The binder covers a largely helical surface of a DNA alkylation repair protein from Clostridium, where aromatic and aliphatic side chains lie among charged ones. The binder is a nanobody (VHH), numbered sequentially along its chain rather than by an antibody scheme. All structures and outcomes here are computed predictions, not measurements.

Target sequence: MNNVIKEKLSILAEPKYQKFSSGLLPGIHNILGVRLPELRKIAKKLAKGDWQCYLQNASDDSFEEIMLQGMTIGYVKSELSDILPYITTFVNKIDNWSVCDSFCSGLKLPKQYPKEMWEYLMPYLSDTGEYHMRFGVVMLLFYYIDDNHIDEILKLFDGIKHPGYYVKMSVAWAISICYIKFPEKTMEFLKNNTLDDMTYNKALQKVIESLQIDKDTKSLMRNMKRK

Starting design: QVQLVESGGGLVQAGGSLRLSCAASGYTYKIYIMGWFRQAPGKEREGVAAMNFEEGSTLYADSVKGRFTISRDKGKNTVYLQMDSLKPEDTATYYCAAEVFDDGFDLKEQWGQGTQVTVSS

Modelled complex:
């Protein structure tokens, strides 16, 4: 299994793409340079086969081999109870924002199991691991910014005090999407919160940079920055 | 879906300059990496310049360092490639590429159609 995957990856690797992308993904090692669509084709096939055997024996030697595991989990069609342990194991492997956010994008289980996944995600929002907490934040961002959860989500984000840069950036991103979808509630929150200044100012800046926000609102947000 | 729209290619004499632009249009919630690749006739595609769109850090191929500058306008979801001191060896089709999350938070690798840059001696 792993030798076949390593051979496929070596054939699909674009070395000039590898050298180029590695400088932009700090802390990521052993990037082969395989493009995302090729990885997805492999992961879809793995998810239809003996995916449990694959995930139990998968290699972590390269960035792309880690990405394949996350993509495969996202394509699996099985009982939630069968999948959850593999999610937990995979999250322990996440050590960069690209793997984290890619995994969250493919992990559409909250659409089918919104209550169960909400409960599963809550411990991540008090985790000490930078990418454990980012995983929780990004999953809430992708799947739970809606009428039923907006009030709880803003409260949860306000309570995040993790010092990790990639946690702060994910919270700022999530708040900016909260503003786009729920401008009145999020404006109220932005005027009365306990966010650290970096997270707060970055959230405002992400709203300012959005193509979906009018000029008057952007001007207001510029004036709300802390300093 | 997200579309990348390139402009600014053309014919220029050696030593001259060109500026390429690439705008991401459609729904995007986040652009991660945006940059430029090129492919000359008979050669494989290679990276030219790229940036982390959020943080602004940049990367250049050794062959273009000091001559090319990548920049961005976050408010327009656009990257630019300023190409100075152009050489005949820079003749290629230049492609914009990006990793983006669309309106459904699906991660996409998007490519432009390419724009021709021809540097005459």
């Amino acid at each position: 299994m792993n030798n076949v995957i390593k051979e496929k990856l070596s054939i699909l690797a674009e070395p000039k793409y590898q050298k180029f992308s590695s400088g932009l993904l700090p802390g990521i090692h052993n990037i082969l340079g395989v493009r995302l669509p090729e990885l997805r084709k492999i992961a879809k096939k793995l998810a239809k086969g003996d995916w449990q055997c694959y995930l139990q024996n998968a290699s972590d030697d390269s960035f792309e081999e880690i990405m394949l595991q996350g993509m495969t989990i996202g394509y699996v069609k099985s009982e939630l109870s069968d999948i959850l342990p593999y999610i937990t194991t995979f999250v322990n492997k996440i050590d960069n924002w690209s793997v984290c956010d890619s995994f969250c994008s493919g992990l559409k289980l909250p659409k089918q199991y919104p209550k169960e996944m909400w409960e599963y995600l809550m411990p991540y929002l008090s985790d000490t691991g930078e990418y454990h907490m980012r995983f929780g934040v990004v999953m809430l961002l992708f799947y739970y910014i809606d009428d039923n959860h907006i009030d709880e989500i803003l409260k949860l984000f306000d309570g995040i005090k993790h010092p990790g840069y990639y946690v702060k950036m994910s919270v700022a991103w999530a708040i900016s999407i909260c503003y786009i979808k729920f401008p009145e509630k999020t404006m109220e929150f932005l005027k009365n919160n306990t966010l650290d200044d970096m997270t707060y100012n970055k959230a405002l800046q992400k709203v300012i940079e959005s193509l979906q926000i009018d000029k008057d609102t952007k001007s207001l947000m510029r004036n709300m920055k802390r300093k | 879906q997200v579309q990348l729209v390139e402009s600014g290619g053309g014919l220029v004499q050696a030593g001259g300059s060109l500026r390429l632009s690439c705008a991401a249009s459609g729904y995007t919630y986040k652009i991660y990496i945006m940059g430029w690749f090129r492919q000359a006739p008979g050669k494989e595609r290679e990276g030219v310049a790229a940036m982390n769109f959020e943080e602004g850090s940049t990367l250049y191929a050794d062959s273009v360092k000091g001559r090319f500058t990548i920049s961005r306008d976050k408010g327009k979801n656009t990257v630019y490639l300023q190409m100075d001191s152009l050489k005949p060896e820079d003749t290629a089709t230049y492609y914009c590429a990006a990793e983006v999350f669309d309106d459904g938070f699906d991660l996409k690798e998007q490519w432009g159609q390419g724009t021709q840059v021809t540097v005459s001696s």

## Trial 1: L107F

Binder L107, in CDR3, rests against target L36 and S102, with backbone hydrogen bonds to target R40 and S105. Relative to the starting design, L107F weakens the predicted association. The phenylalanine keeps these contacts, but packing is lost between binder F105 and target I177, and between binder E109 and target R35. The larger ring may displace its neighbours in the loop.

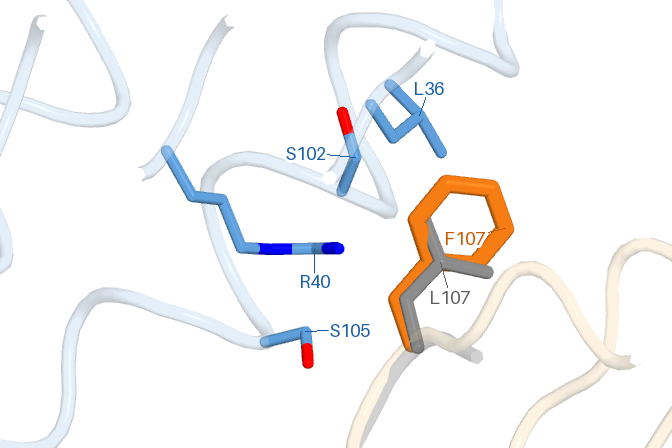
L107F, with the old side chain gray, the new one orange, and target L36, R40, S102 and S105 blue. These views use one predicted model apiece and draw its polar contacts as dashes; the text follows the consensus of the predictions, so the two can differ.

## Trial 2: Y32M, M51W, E99V and E109V

Binder Y32 (CDR1) touches target W97 and hydrogen-bonds to target D101, while binder M51 (CDR2) grazes target L24. In CDR3, E99 hydrogen-bonds to target Y17, and E109 bonds to target R35 and the L36 backbone. Under these mutations, the modelled interface becomes weaker.

Of the new residues, only M32 holds a steady contact, with target W97, and the binder shifts. Losing the polar pairings is a plausible cause, though no mutation can be singled out.

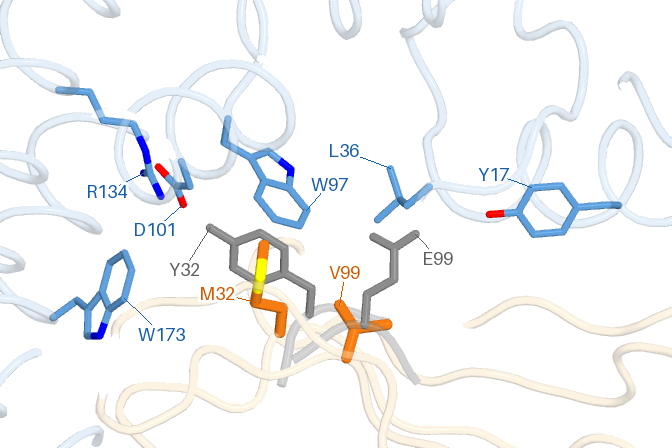
Y32M and E99V, with target Y17, L36, W97, D101, R134 and W173.

## Trial 3: E54D

Binder E54, in CDR2, forms salt bridges with target K202 and K206, close to the like-charged target E209. For E54D, predicted binding is about flat, and the mutation is not kept. The shorter acid reaches K206 but not K202, and binder R45 loses its salt bridge to target E14. Retaining the negative charge may be enough here.

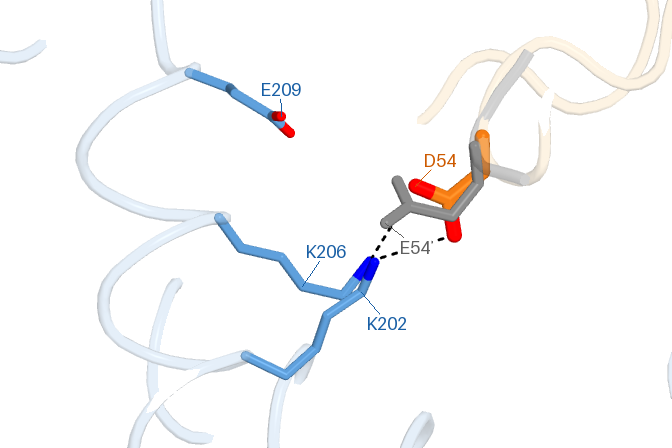
E54D, with target K202, K206 and E209.

## Trial 4: Y29V

Binder Y29, in CDR1, lies against target I177. Y29V is predicted to be roughly neutral for binding, so tyrosine stays. Valine makes no lasting target contact, which suggests that the ring contributes little in this design.

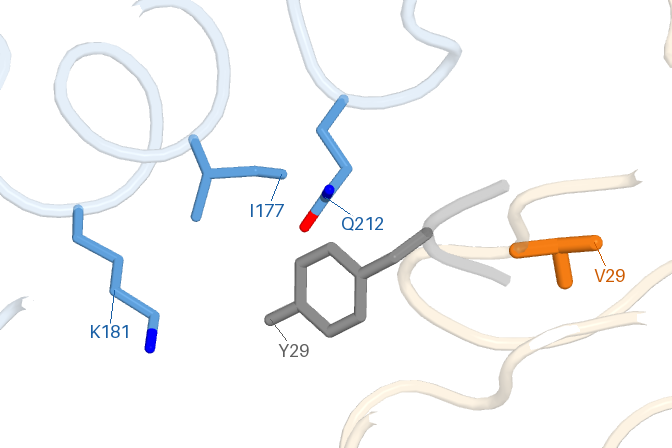
Y29V, with target I177, K181 and Q212.

## Trial 5: F105L

Binder F105, in CDR3, covers target L141, F142 and I177 and has a backbone hydrogen bond to target S105. Relative to the current lead, F105L is expected to bind worse. Leucine touches target F142 and Y143 instead, and binder positions 105 and 107 lose their bonds to S105. A broad ring probably seats the loop better on this hydrophobic patch.

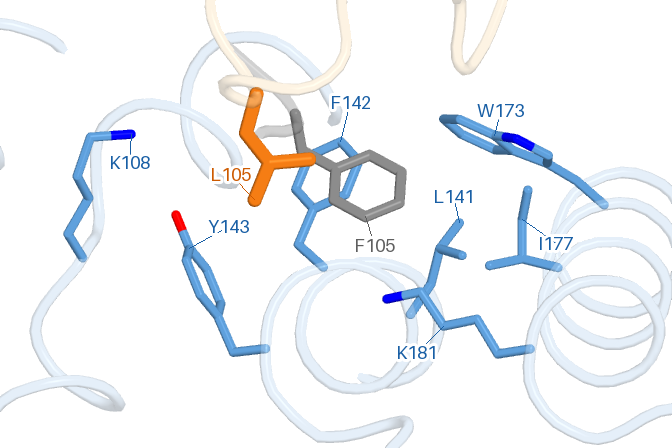
F105L, with target residues including L141, F142, Y143 and I177.

## Trial 6: E54L

This mutation removes the binder acid that pairs with target K202 and K206. E54L weakens the computed association, leaving the starting design as the current lead. Leucine settles against target W97 and Y166, while the binder framework loses the salt bridge from K74 to target E209 and the contact from N77 to target L211. Since aspartate is tolerated, the charge likely helps anchor this edge of the interface.

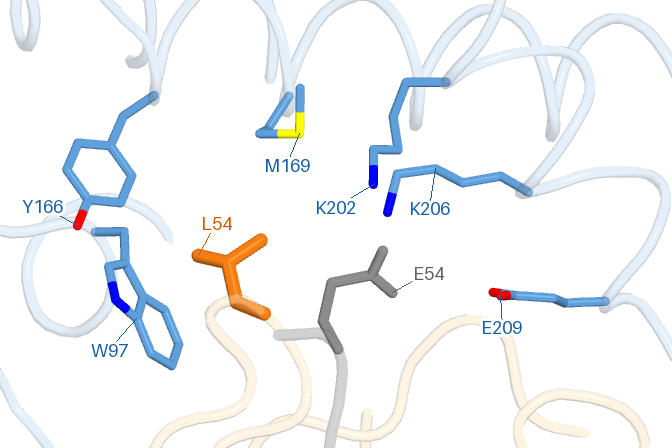
E54L, with target W97, Y166, M169, K202, K206 and E209.

## Trial 7: F101V

Binder F101, in CDR3, sits against target D101, F142 and W173. Under F101V, the predicted interface becomes stronger, and this variant is now the current lead.

Valine keeps only the F142 contact, and binder L107 and E109 lose contacts with target L36. However, binder Y29 gains a backbone hydrogen bond to target W173, and binder K30 is no longer near the like-charged target R134. The smaller side chain may relieve crowding and let CDR1 settle.

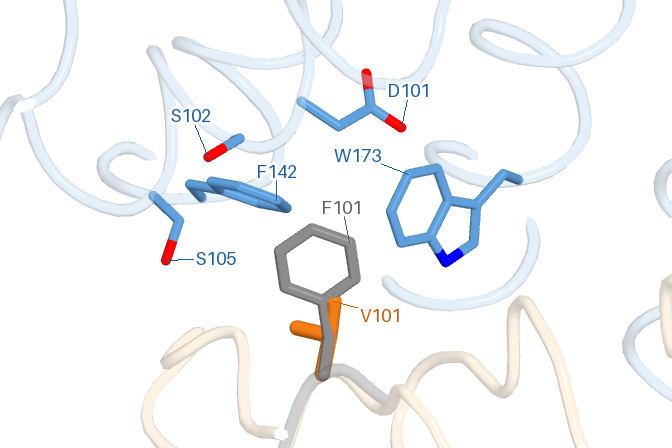
F101V, with target D101, S102, S105, F142 and W173.

## Trial 8: Y27V

Binder Y27, in CDR1, leans on Q212 in a target loop. For Y27V, predicted binding is down. Valine finds no steady partner, and binder F105 trades target L141 for K111 and Y143. The short side chain probably cannot span the gap to Q212.

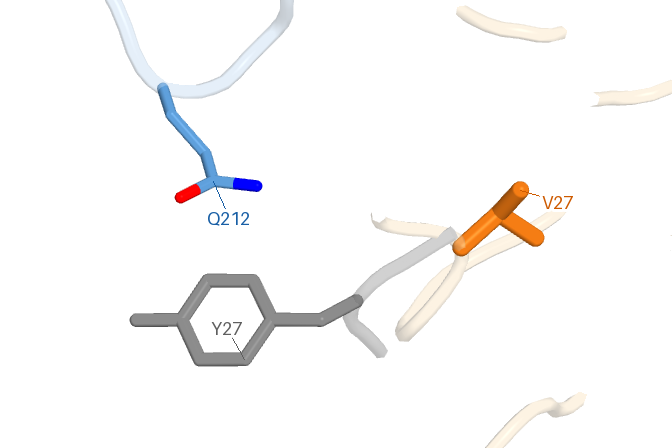
Y27V, with target Q212.

## Trial 9: L107F

With V101 in the binder, L107 touches target D101 and S102 and retains its backbone bonds to target R40 and S105. Applied to this design, L107F is predicted to benefit binding, and it is carried forward.

The ring preserves those contacts and regains target L36. The same mutation is unfavorable in trial 1, and the backgrounds differ only by F101V. Valine at 101 therefore seems to leave room for a ring at 107.

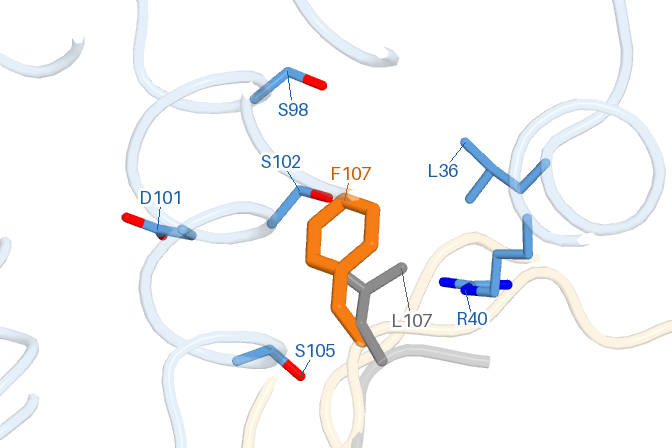
L107F, with target L36, R40, S98, D101, S102 and S105.

## Trial 10: F107I

Binder F107 spans target L36, D101 and S102. Relative to the current lead, F107I is expected to bind worse, so phenylalanine stays. Isoleucine keeps the backbone bonds and touches target D101, S102 and S105, but misses L36. Leucine also misses it in this background, so the ring's reach may be its advantage.

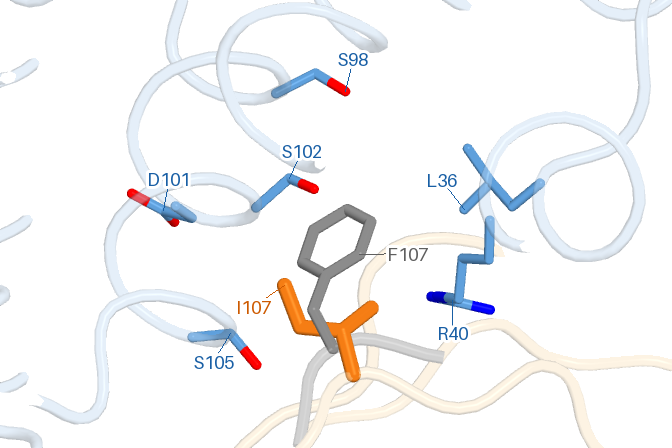
F107I, with target L36, R40, S98, D101, S102 and S105.

## Trial 11: K30R, E54D, E99L and F105W

Binder K30 (CDR1) rests on target W173, and binder E54 pairs with target K202 and K206. In CDR3, E99 now only brushes target Y17 and W97, while F105 covers target L141 and F142. Together, the mutations strengthen the predicted association, and all enter the current lead.

Binder L99 packs against target W97, and binder R30, D54 and W105 keep their predecessors' partners, although R30 also nears the like-charged target R134. Elsewhere, binder Y27, Y29 and R45 gain contacts with target Q212, K181 and E14, respectively. Added hydrophobic packing may help, but the individual contributions cannot be separated.

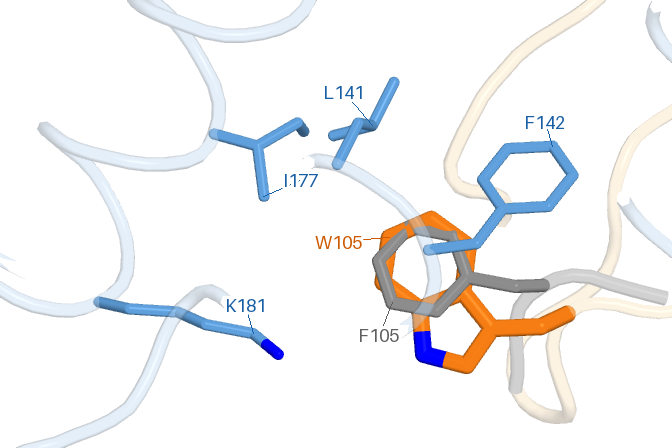
F105W, with target L141, F142, I177 and K181.

## Trial 12: S57I

Binder S57, in CDR2, makes only glancing contact with target L24. Under S57I, the modelled interface is about as strong as before, and serine stays. Isoleucine is just as marginal, so its hydrophobic surface probably goes unused.

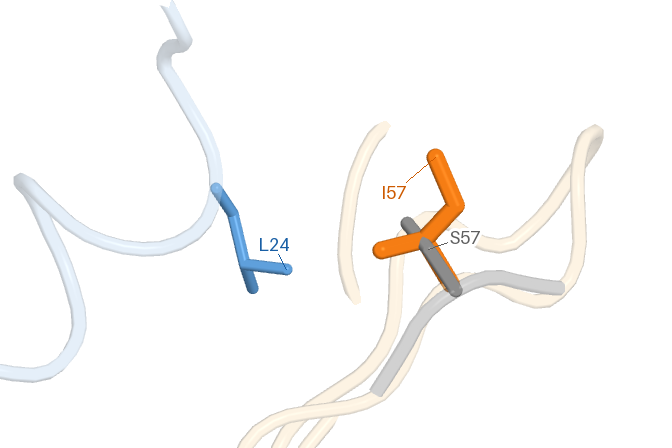
S57I, with target L24.

## Trial 13: Y32M, A50T, S57W and K108I

Binder Y32 engages target W97 and D101. In CDR2, A50 touches target F20 and S57 grazes target L24, while binder K108 (CDR3) skims target L36 and R40. For this combination, predicted binding is sharply down.

Binder M32 keeps target W97 but loses D101. Binder T50 stays on target F20, W57 reaches target P26, and I108 has no stable partner. Binder Y29 also loses its bond to target W173. Both combinations containing Y32M fare worse, which suggests that the hydrogen bond to D101 matters, though neither isolates it.

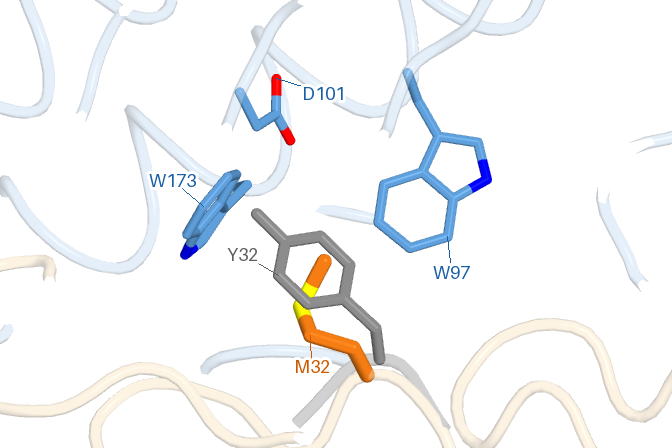
Y32M, with target W97, D101 and W173.

## Trial 14: L59F

Binder L59, in CDR2, lies along a target helix at F20, G23 and L24. L59F is predicted to be about neutral for binding and is not kept. The ring covers the same residues, and new salt bridges from binder E46 and D62 to target K16 and K19 bring no clear gain. Either hydrophobic side chain appears adequate.

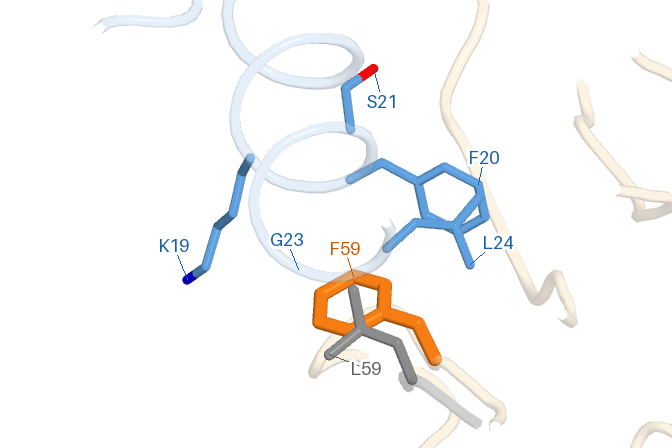
L59F, with target K19, F20, S21, G23 and L24.

## Trial 15: Y29R

Binder Y29 now rests against target I177 and K181, with a backbone hydrogen bond to target W173. Relative to the current lead, Y29R is expected to bind far worse. The variant cannot be placed reliably on the target, so its contacts are unknown. Repulsion from K181 could explain why arginine is costly where uncharged valine is tolerated, although valine is tested in an earlier design.

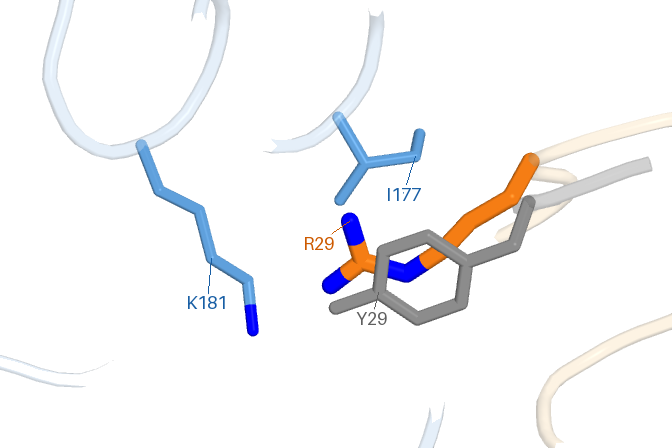
Y29R laid onto the earlier design's pose, with target I177 and K181.

## The resulting design

The best design comes from trial 11 and carries K30R, E54D, E99L, F101V, F105W and L107F. It is predicted to bind far better than the start, with a confidently modelled interface.

Final design: QVQLVESGGGLVQAGGSLRLSCAASGYTYRIYIMGWFRQAPGKEREGVAAMNFDEGSTLYADSVKGRFTISRDKGKNTVYLQMDSLKPEDTATYYCAALVVDDGWDFKEQWGQGTQVTVSS

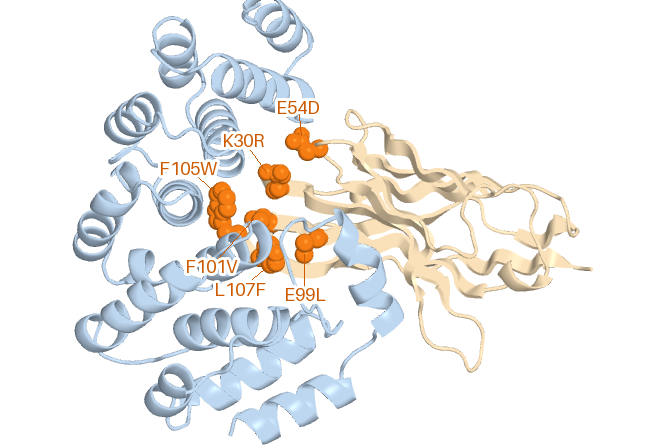
The final complex, with the target pale blue, the binder pale orange and the side chains that differ from the start as orange spheres.

The predictions favor a CDR3 that balances large and small hydrophobic side chains: an aromatic at 105 over target L141 and F142, valine at 101, and phenylalanine at 107 reaching target L36. Backbone bonds to target R40 and S105 accompany this packing. Leucine at 99 fits against target W97, though it is never tested alone.

Outside CDR3, they favor an acid at binder 54 facing target K202 and K206, tyrosine at 27 against target Q212, and probably tyrosine at 32 bonded to target D101. Binder 59 accepts leucine or phenylalanine, and isoleucine at 57 adds little. The changes they disfavor in the binder are arginine at 29, valine at 27, leucine at 54 or 105, isoleucine at 107, and phenylalanine at 101 and 107 together.